The target is the TGS domain of threonine--tRNA ligase from Acidobacterium capsulatum.

Target sequence: KQIQVTLPDGTVKTFPAGTTPFQVAESISPRLAQAAVVARIQTTQPAAATVTAGSEADSKTASEAAMYSAADPGAPRLVDLSTPLEEDVQLALLT

Starting minibinder: SPEARFERIRKKLEANPDFQGAGISPEEAYEEFKAKVRAAQPGISEEEIVALFRSYLKNAFPSLREELDRD

Folding the sequences together gives this model.
Amino acid sequence: KQIQVTLPDGTVKTFPAGTTPFQVAESISPRLAQAAVVARIQTTQPAAATVTAGSEADSKTASEAAMYSAADPGAPRLVDLSTPLEEDVQLALLT
Amino acid sequence: SPEARFERIRKKLEANPDFQGAGISPEEAYEEFKAKVRAAQPGISEEEIVALFRSYLKNAFPSLREELDRD
């Protein structure tokens, strides 16, 4: 399985599932891999956008469903550089 | 508790020559790390911050890896 990793400059790179943020940093430059402290990831699959595009009447229902969901699937989170990436993500490397 | 966990990390950092050469105290390094992480994820708990800090140190200072793993 391949995943797409989107960088803050808008660049999209493809990696095998299980690739770590450290390996992504190395693909950009070894200096970036040496300087990185933590990775910030956000999954690229916004369910809310799909619902909004599908129906106006469902936007209120989607809002209520999001309220009852424990977490927004697109919420950014910080992970260490050894965390395997299993889904398409937007990745920022903090130095 | 996160404070107790940081105190164990602090003692190991103070004893490590590679960290001593970095020119920053363990408290300053932790405060800078916390500020960066909280700016990136404001709702993050201090327990998560200290866990990320430990993982960062294992990568940044390989000489500390065994000591940090004993924690």

Every structure and binding effect described here is inferred by computation, and none has been measured.

The first design makes the binder edits L13V, Q41E, A51V and E67K. Of the old residues, only Q41, in the loop after helix 3, engages the target: it lies against target R77 and L78 and hydrogen-bonds to the L78 backbone. Under this variant, the prediction is that interaction with the target will probably be disfavoured, so the starting design stays. No reliable binding arrangement emerges. Glutamate lacks glutamine's hydrogen-bond donor, which may matter here, but the other edits could also be responsible.

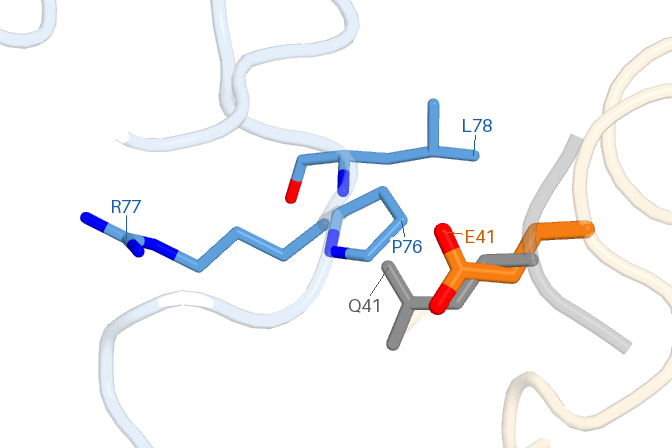
Q41E beside target P76, R77 and L78, with the old side chain in gray, the new one in orange and target residues in blue. In every panel, a dashed line is a polar contact in that particular model; only those that persist from model to model count as bonds in the text.

Next come V37M, A40F, S55Y and N59Q. Binder V37 and A40, on helix 3, rest on target L78. On helix 4, S55 hydrogen-bonds to target D80, and N59 grazes target L81 and S82. The predicted effect on the binder's hold is a loosening, and the edits are dropped. The binder cannot be placed with confidence; all four side chains grow, so crowding is a plausible cause.

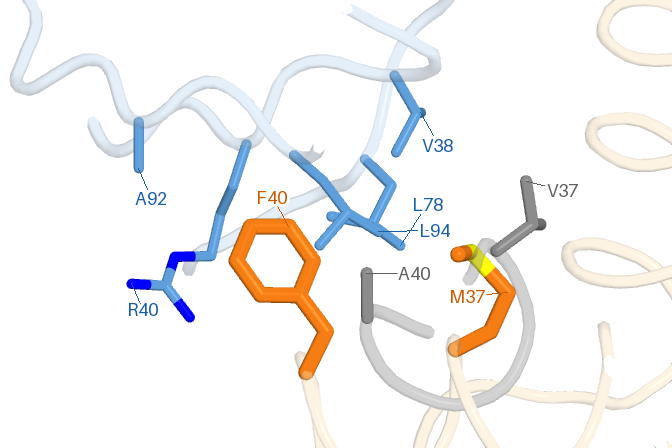
A40F and V37M with target V38, R40, L78, A92 and L94.

K12R changes a helix 1 lysine that has no stable contact with the target. On the matter of this edit, predicted binding suffers, so lysine stays. The modelled complex is uncertain, and the contacts do not explain why a swap that preserves charge should hurt.

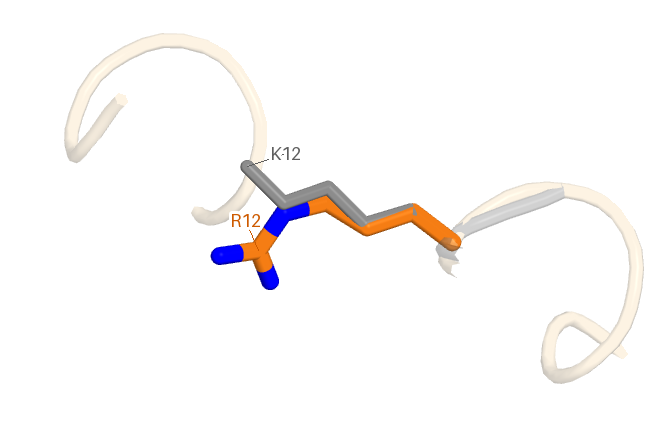
K12R, with the old binder laid onto the new pose and no target residue close enough to draw.

The next design pairs S55G with E67A. Binder S55 sits against target D80 and hydrogen-bonds to it, while E67, on helix 5, has no lasting target contact. This variant looks, by prediction, like a better binder than the start, and it becomes the best design so far. G55 only brushes target D80, binder N59 now settles against target F22, and binder Q41 loses its hydrogen bond to the target backbone. Evidently the design can afford to lose both hydrogen bonds. Removing the serine side chain may let helix 4 seat more comfortably, though a contribution from E67A cannot be excluded.

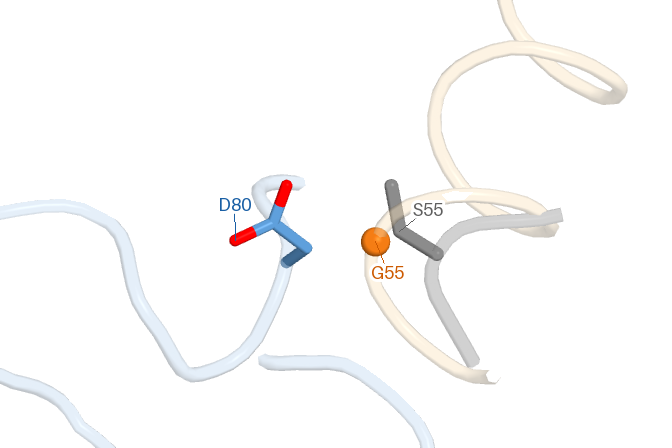
S55G beside target D80.

On that background come V37D, Q41W, L52N and N59V. Binder V37 and Q41 touch target L78, L52 on helix 4 spans target L78, V79 and D80, and N59 meets target F22. Under this variant, interaction is predicted to be strongly disfavoured, and nothing is kept. There is no dependable pose to inspect. One likely cost is that aspartate and asparagine, which favour water, replace hydrocarbon side chains facing a hydrophobic target strand.

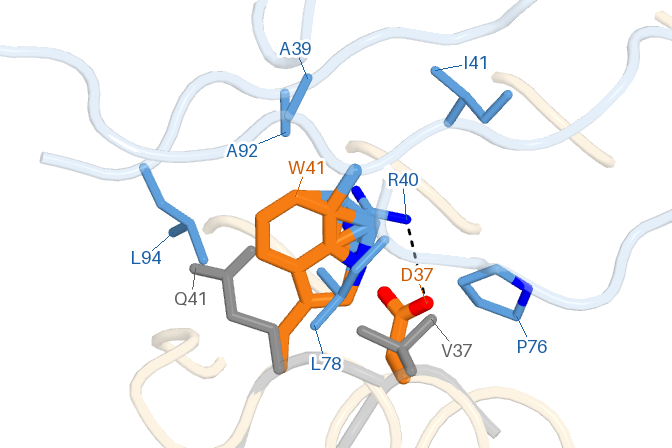
Q41W and V37D with target residues including R40, L78 and L94, the old binder laid onto the new pose.

Another design combines E27D, V37S, A40G and G55A. Binder E27 has no steady target partner, V37 and A40 lean on target L78, and G55 skims target D80. The A40 backbone also hydrogen-bonds to target R40. The computed hold is much looser, so these edits are set aside. No clear pose results. Trimming positions 37 and 40 may uncover target L78, and glycine may weaken helix 3, but neither effect is isolated.

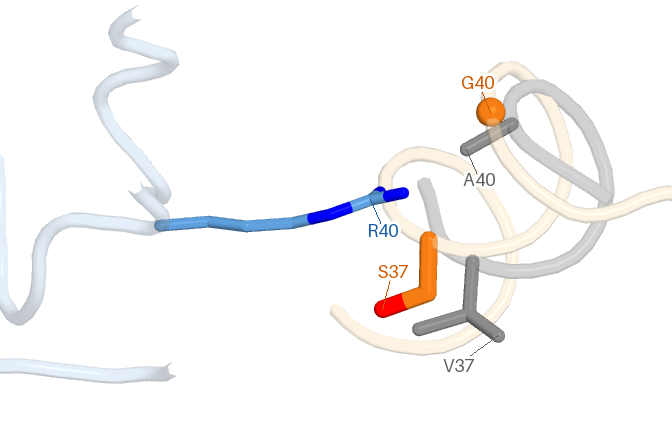
A40G and V37S near target R40, with the old binder superimposed on the new pose.

E27D appears again, now with E47M, A60R and E66A. The old residues, spread over helices 3 to 5, make no regular contact with the target. With these edits, predicted binding improves, and all four carry forward. Only R60, on helix 4, gains a contact, a hydrogen bond to target Q34. Arginine's reach and donor groups may account for the gain, although the design also sheds two negative charges.

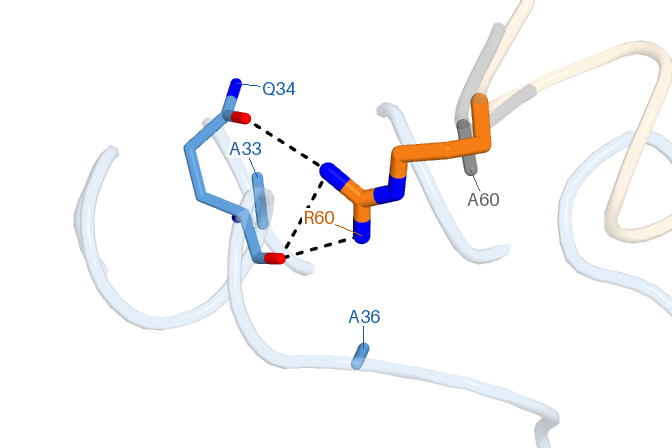
A60R with target A33, Q34 and A36.

The edits A4R and R5N on helix 1, A22T on helix 2 and K34R on helix 3 likewise replace residues without steady target contacts. In the modelling, this variant looks like a better binder than the best design so far, and takes its place. The new residues do not engage the target either, so the contacts leave the gain unexplained.

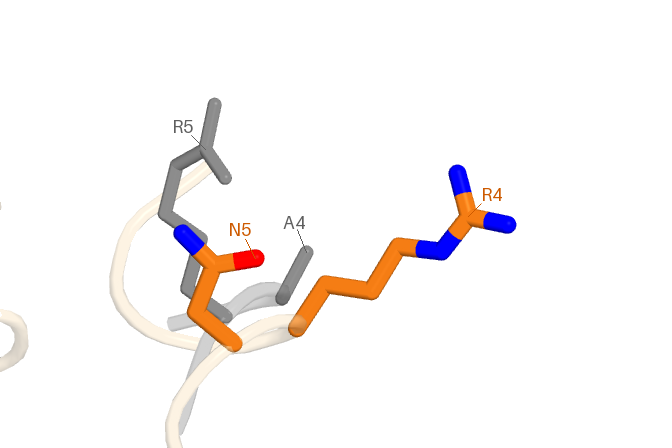
A4R and R5N, with no target residue near enough to show.

V37I alters the helix 3 valine, which by now only lightly touches target V38 and L78. Under this variant, interaction is expected to be favoured, and isoleucine is kept. I37 fits against both of those target residues. Because the edit stands alone, it earns the credit: one extra carbon probably fills a small hydrophobic gap while preserving valine's branched shape.

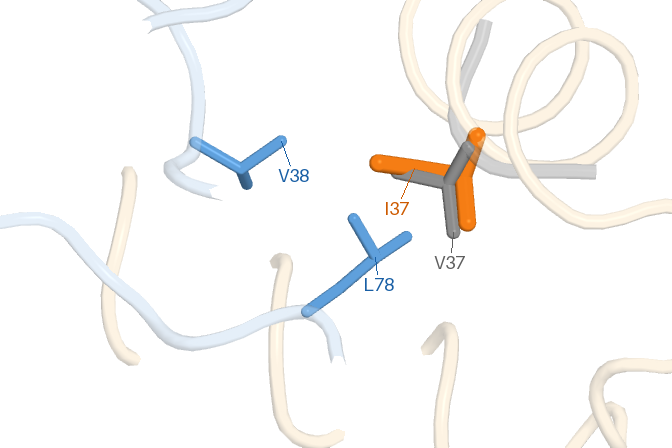
Binder edit V37I with target V38 and L78.

The following design carries I9A, T22D, Q41G and K58R. Binder Q41 grazes target L78, and the other three have no settled target contact. The predicted effect is a far looser hold, and the edits are discarded. G41 still grazes target L78 and R58 brushes target S82. Binder L52 even gains contact with target V38 and D80, and N59 hydrogen-bonds to target S82. These contacts do not explain the loss. Perhaps I9A weakens the binder's own packing, or glycine makes the loop too flexible.

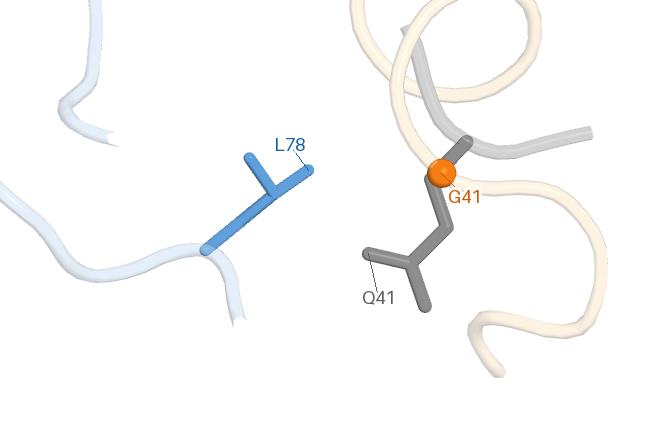
Q41G beside target L78.

P2A and K11R change two helix 1 residues with no consistent target contact. On the matter of this pair, computed binding is essentially unaffected, and the best design so far stands. Neither new residue engages the target, yet binder L52 and N59 gain the same contacts as in the previous design. Extra contacts in a model therefore need not mean better predicted binding.

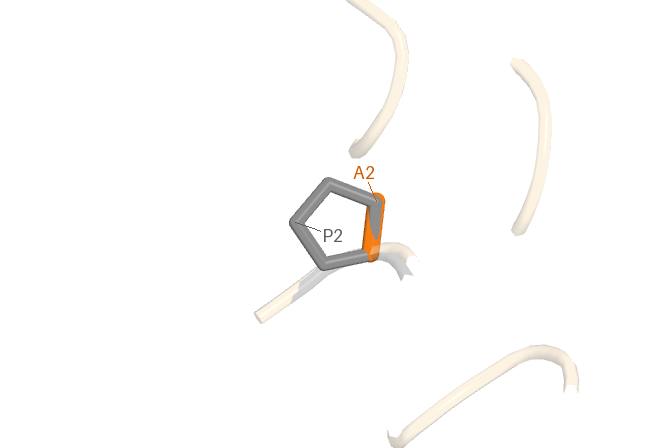
P2A, with the old binder overlaid on the new pose and no target residue within drawing range.

Next are F33M, I37V, L52I and Y56W. Binder F33, on helix 3, covers target V37 and V38, while binder I37 meets target V38 and L78. On helix 4, L52 lies on target L78 and V79, and Y56 on target V37. The prediction makes this variant look like a much worse binder than the best design so far, and it is not adopted. Its placement is unreliable. All four replacements remain hydrophobic, which suggests that shape matters as well as greasiness. I37V also undoes an earlier gain.

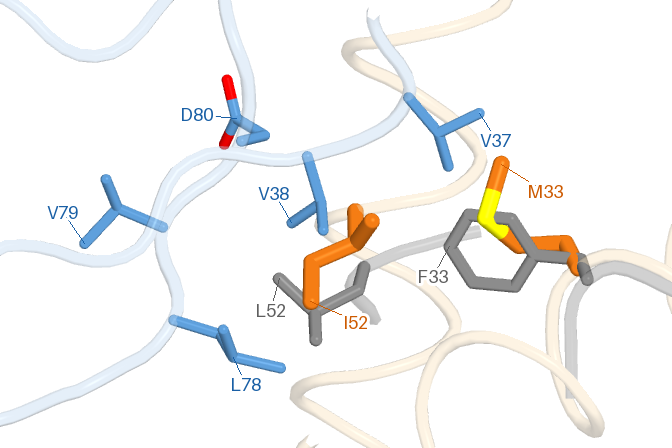
L52I and F33M with target V37, V38, L78, V79 and D80.

I37W, A40E, Q41F and I44F alter helix 3 and the loop after it. Binder I37 contacts target V38 and L78, the A40 backbone bonds to target R40, and Q41 and I44 skim target L78. Under this variant, modelled interaction is heavily disfavoured, so none of the edits stays. No trustworthy pose is found. The three aromatic rings may not fit, and any attraction between the new glutamate and target R40 does not rescue the design.

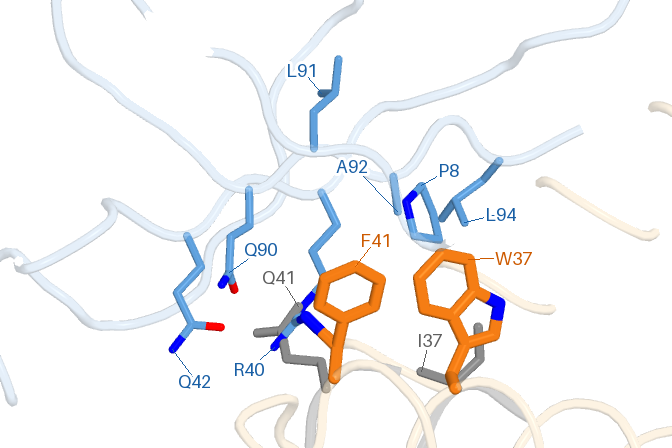
Q41F and I37W with target residues including R40, Q42, A92 and L94, the old binder laid onto the new pose.

Another design brings Q41Y, I44Y, E48L and L52Y. Binder Q41, I44 and E48 make glancing contact with target L78, while L52 rests on target L78 and V79. The expected hold is much looser, and the edits are left behind. The pose is too uncertain to read, but tyrosine may be too bulky for the space that leucine fills at position 52.

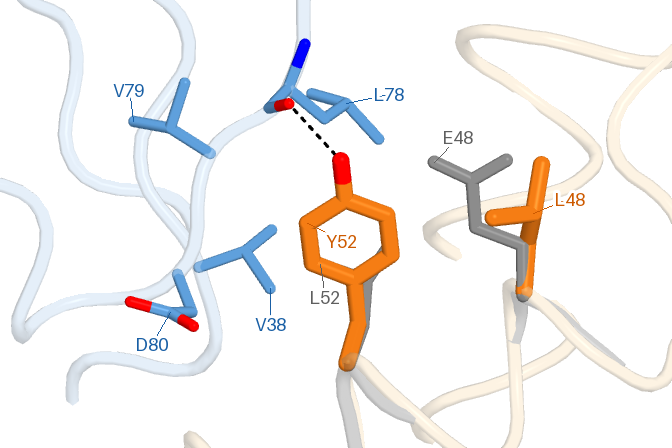
L52Y and E48L with target V38, L78, V79 and D80, the old binder superimposed on the new pose.

With I37M, A40D, L52N and G55H, the edits fall on binder I37, against target V38 and L78; A40, bonded to target R40; L52, against target L78 and V79; and G55, just touching target D80. Here predicted binding suffers greatly, and the best design so far is unchanged. No convincing complex emerges. Lost hydrophobic contact at 52 and crowding at 55 are both possible causes.

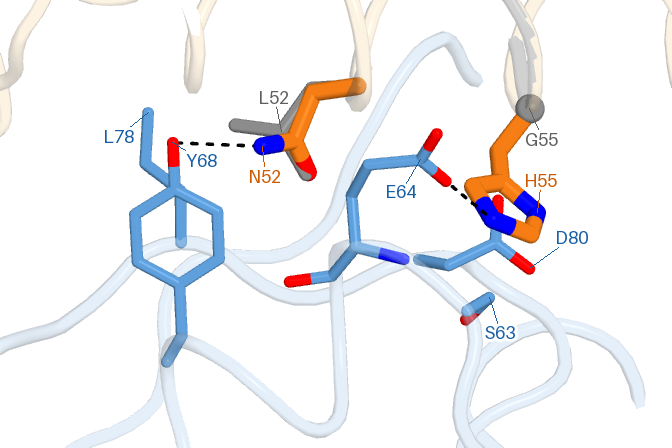
L52N and G55H with target S63, E64, Y68, L78 and D80, the old binder overlaid on the new pose.

K36S and E48F replace a helix 3 lysine that brushes target V37 and T95 and a helix 4 glutamate that brushes target L78. By prediction, this variant looks like a far worse binder than the best design so far, and it is dropped. S36 loses steady contact, F48 still only grazes target L78, and binder F33 slips off target V38. The extra contacts of binder L52 and N59 seen earlier return without compensating. The long lysine may help seat helix 3, although E48F could share the blame.

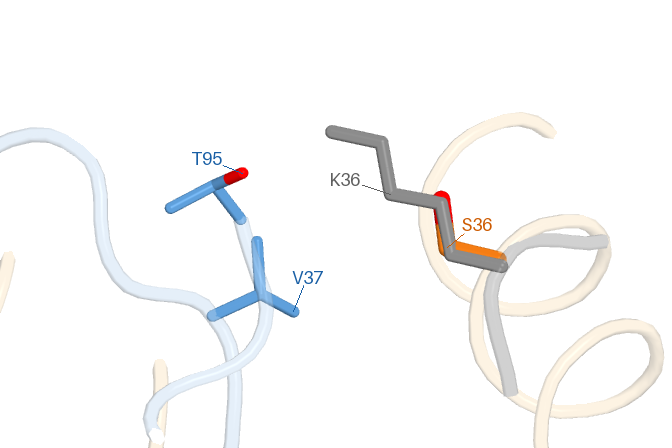
K36S with target V37 and T95.

The best design overall is the one completed by V37I, and it is predicted to bind far better than the start. It carries A4R, R5N, A22T, E27D, K34R, V37I, E47M, S55G, A60R, E66A and E67A.

Final sequence: SPERNFERIRKKLEANPDFQGTGISPDEAYEEFRAKIRAAQPGISEMEIVALFRGYLKNRFPSLRAALDRD

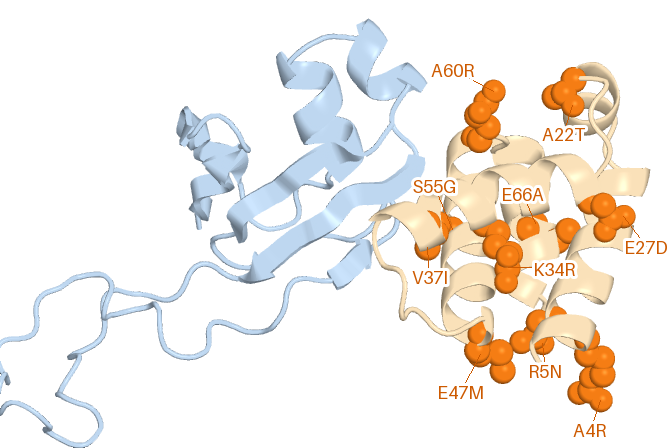
The final complex, with the target in pale blue, the binder in pale orange and side chains that differ from the start as orange spheres.

For this target, the predictions favour a closely fitted hydrophobic face on binder helices 3 and 4, laid over target V37, V38, L78 and V79. In the confidently modelled final interface, aromatic F33 and Y56 and aliphatic I37 and L52 supply that face. The clearest single preference is isoleucine over valine at binder position 37. Around this core, binder N59 rests on target F22, and the backbone of the small A40 hydrogen-bonds to target R40.

More tentatively, since these edits came in groups, the predictions favour glycine at binder position 55, keeping K36 and Q41, and arginine at 60, although its bond to target Q34 is not among the final design's main contacts. They disfavour designs that crowd aromatic rings around target L78, put polar side chains at binder positions 37 or 52, or reshape several core residues at once. Positions away from the interface deserve care too, because even K12R alone weakens predicted binding.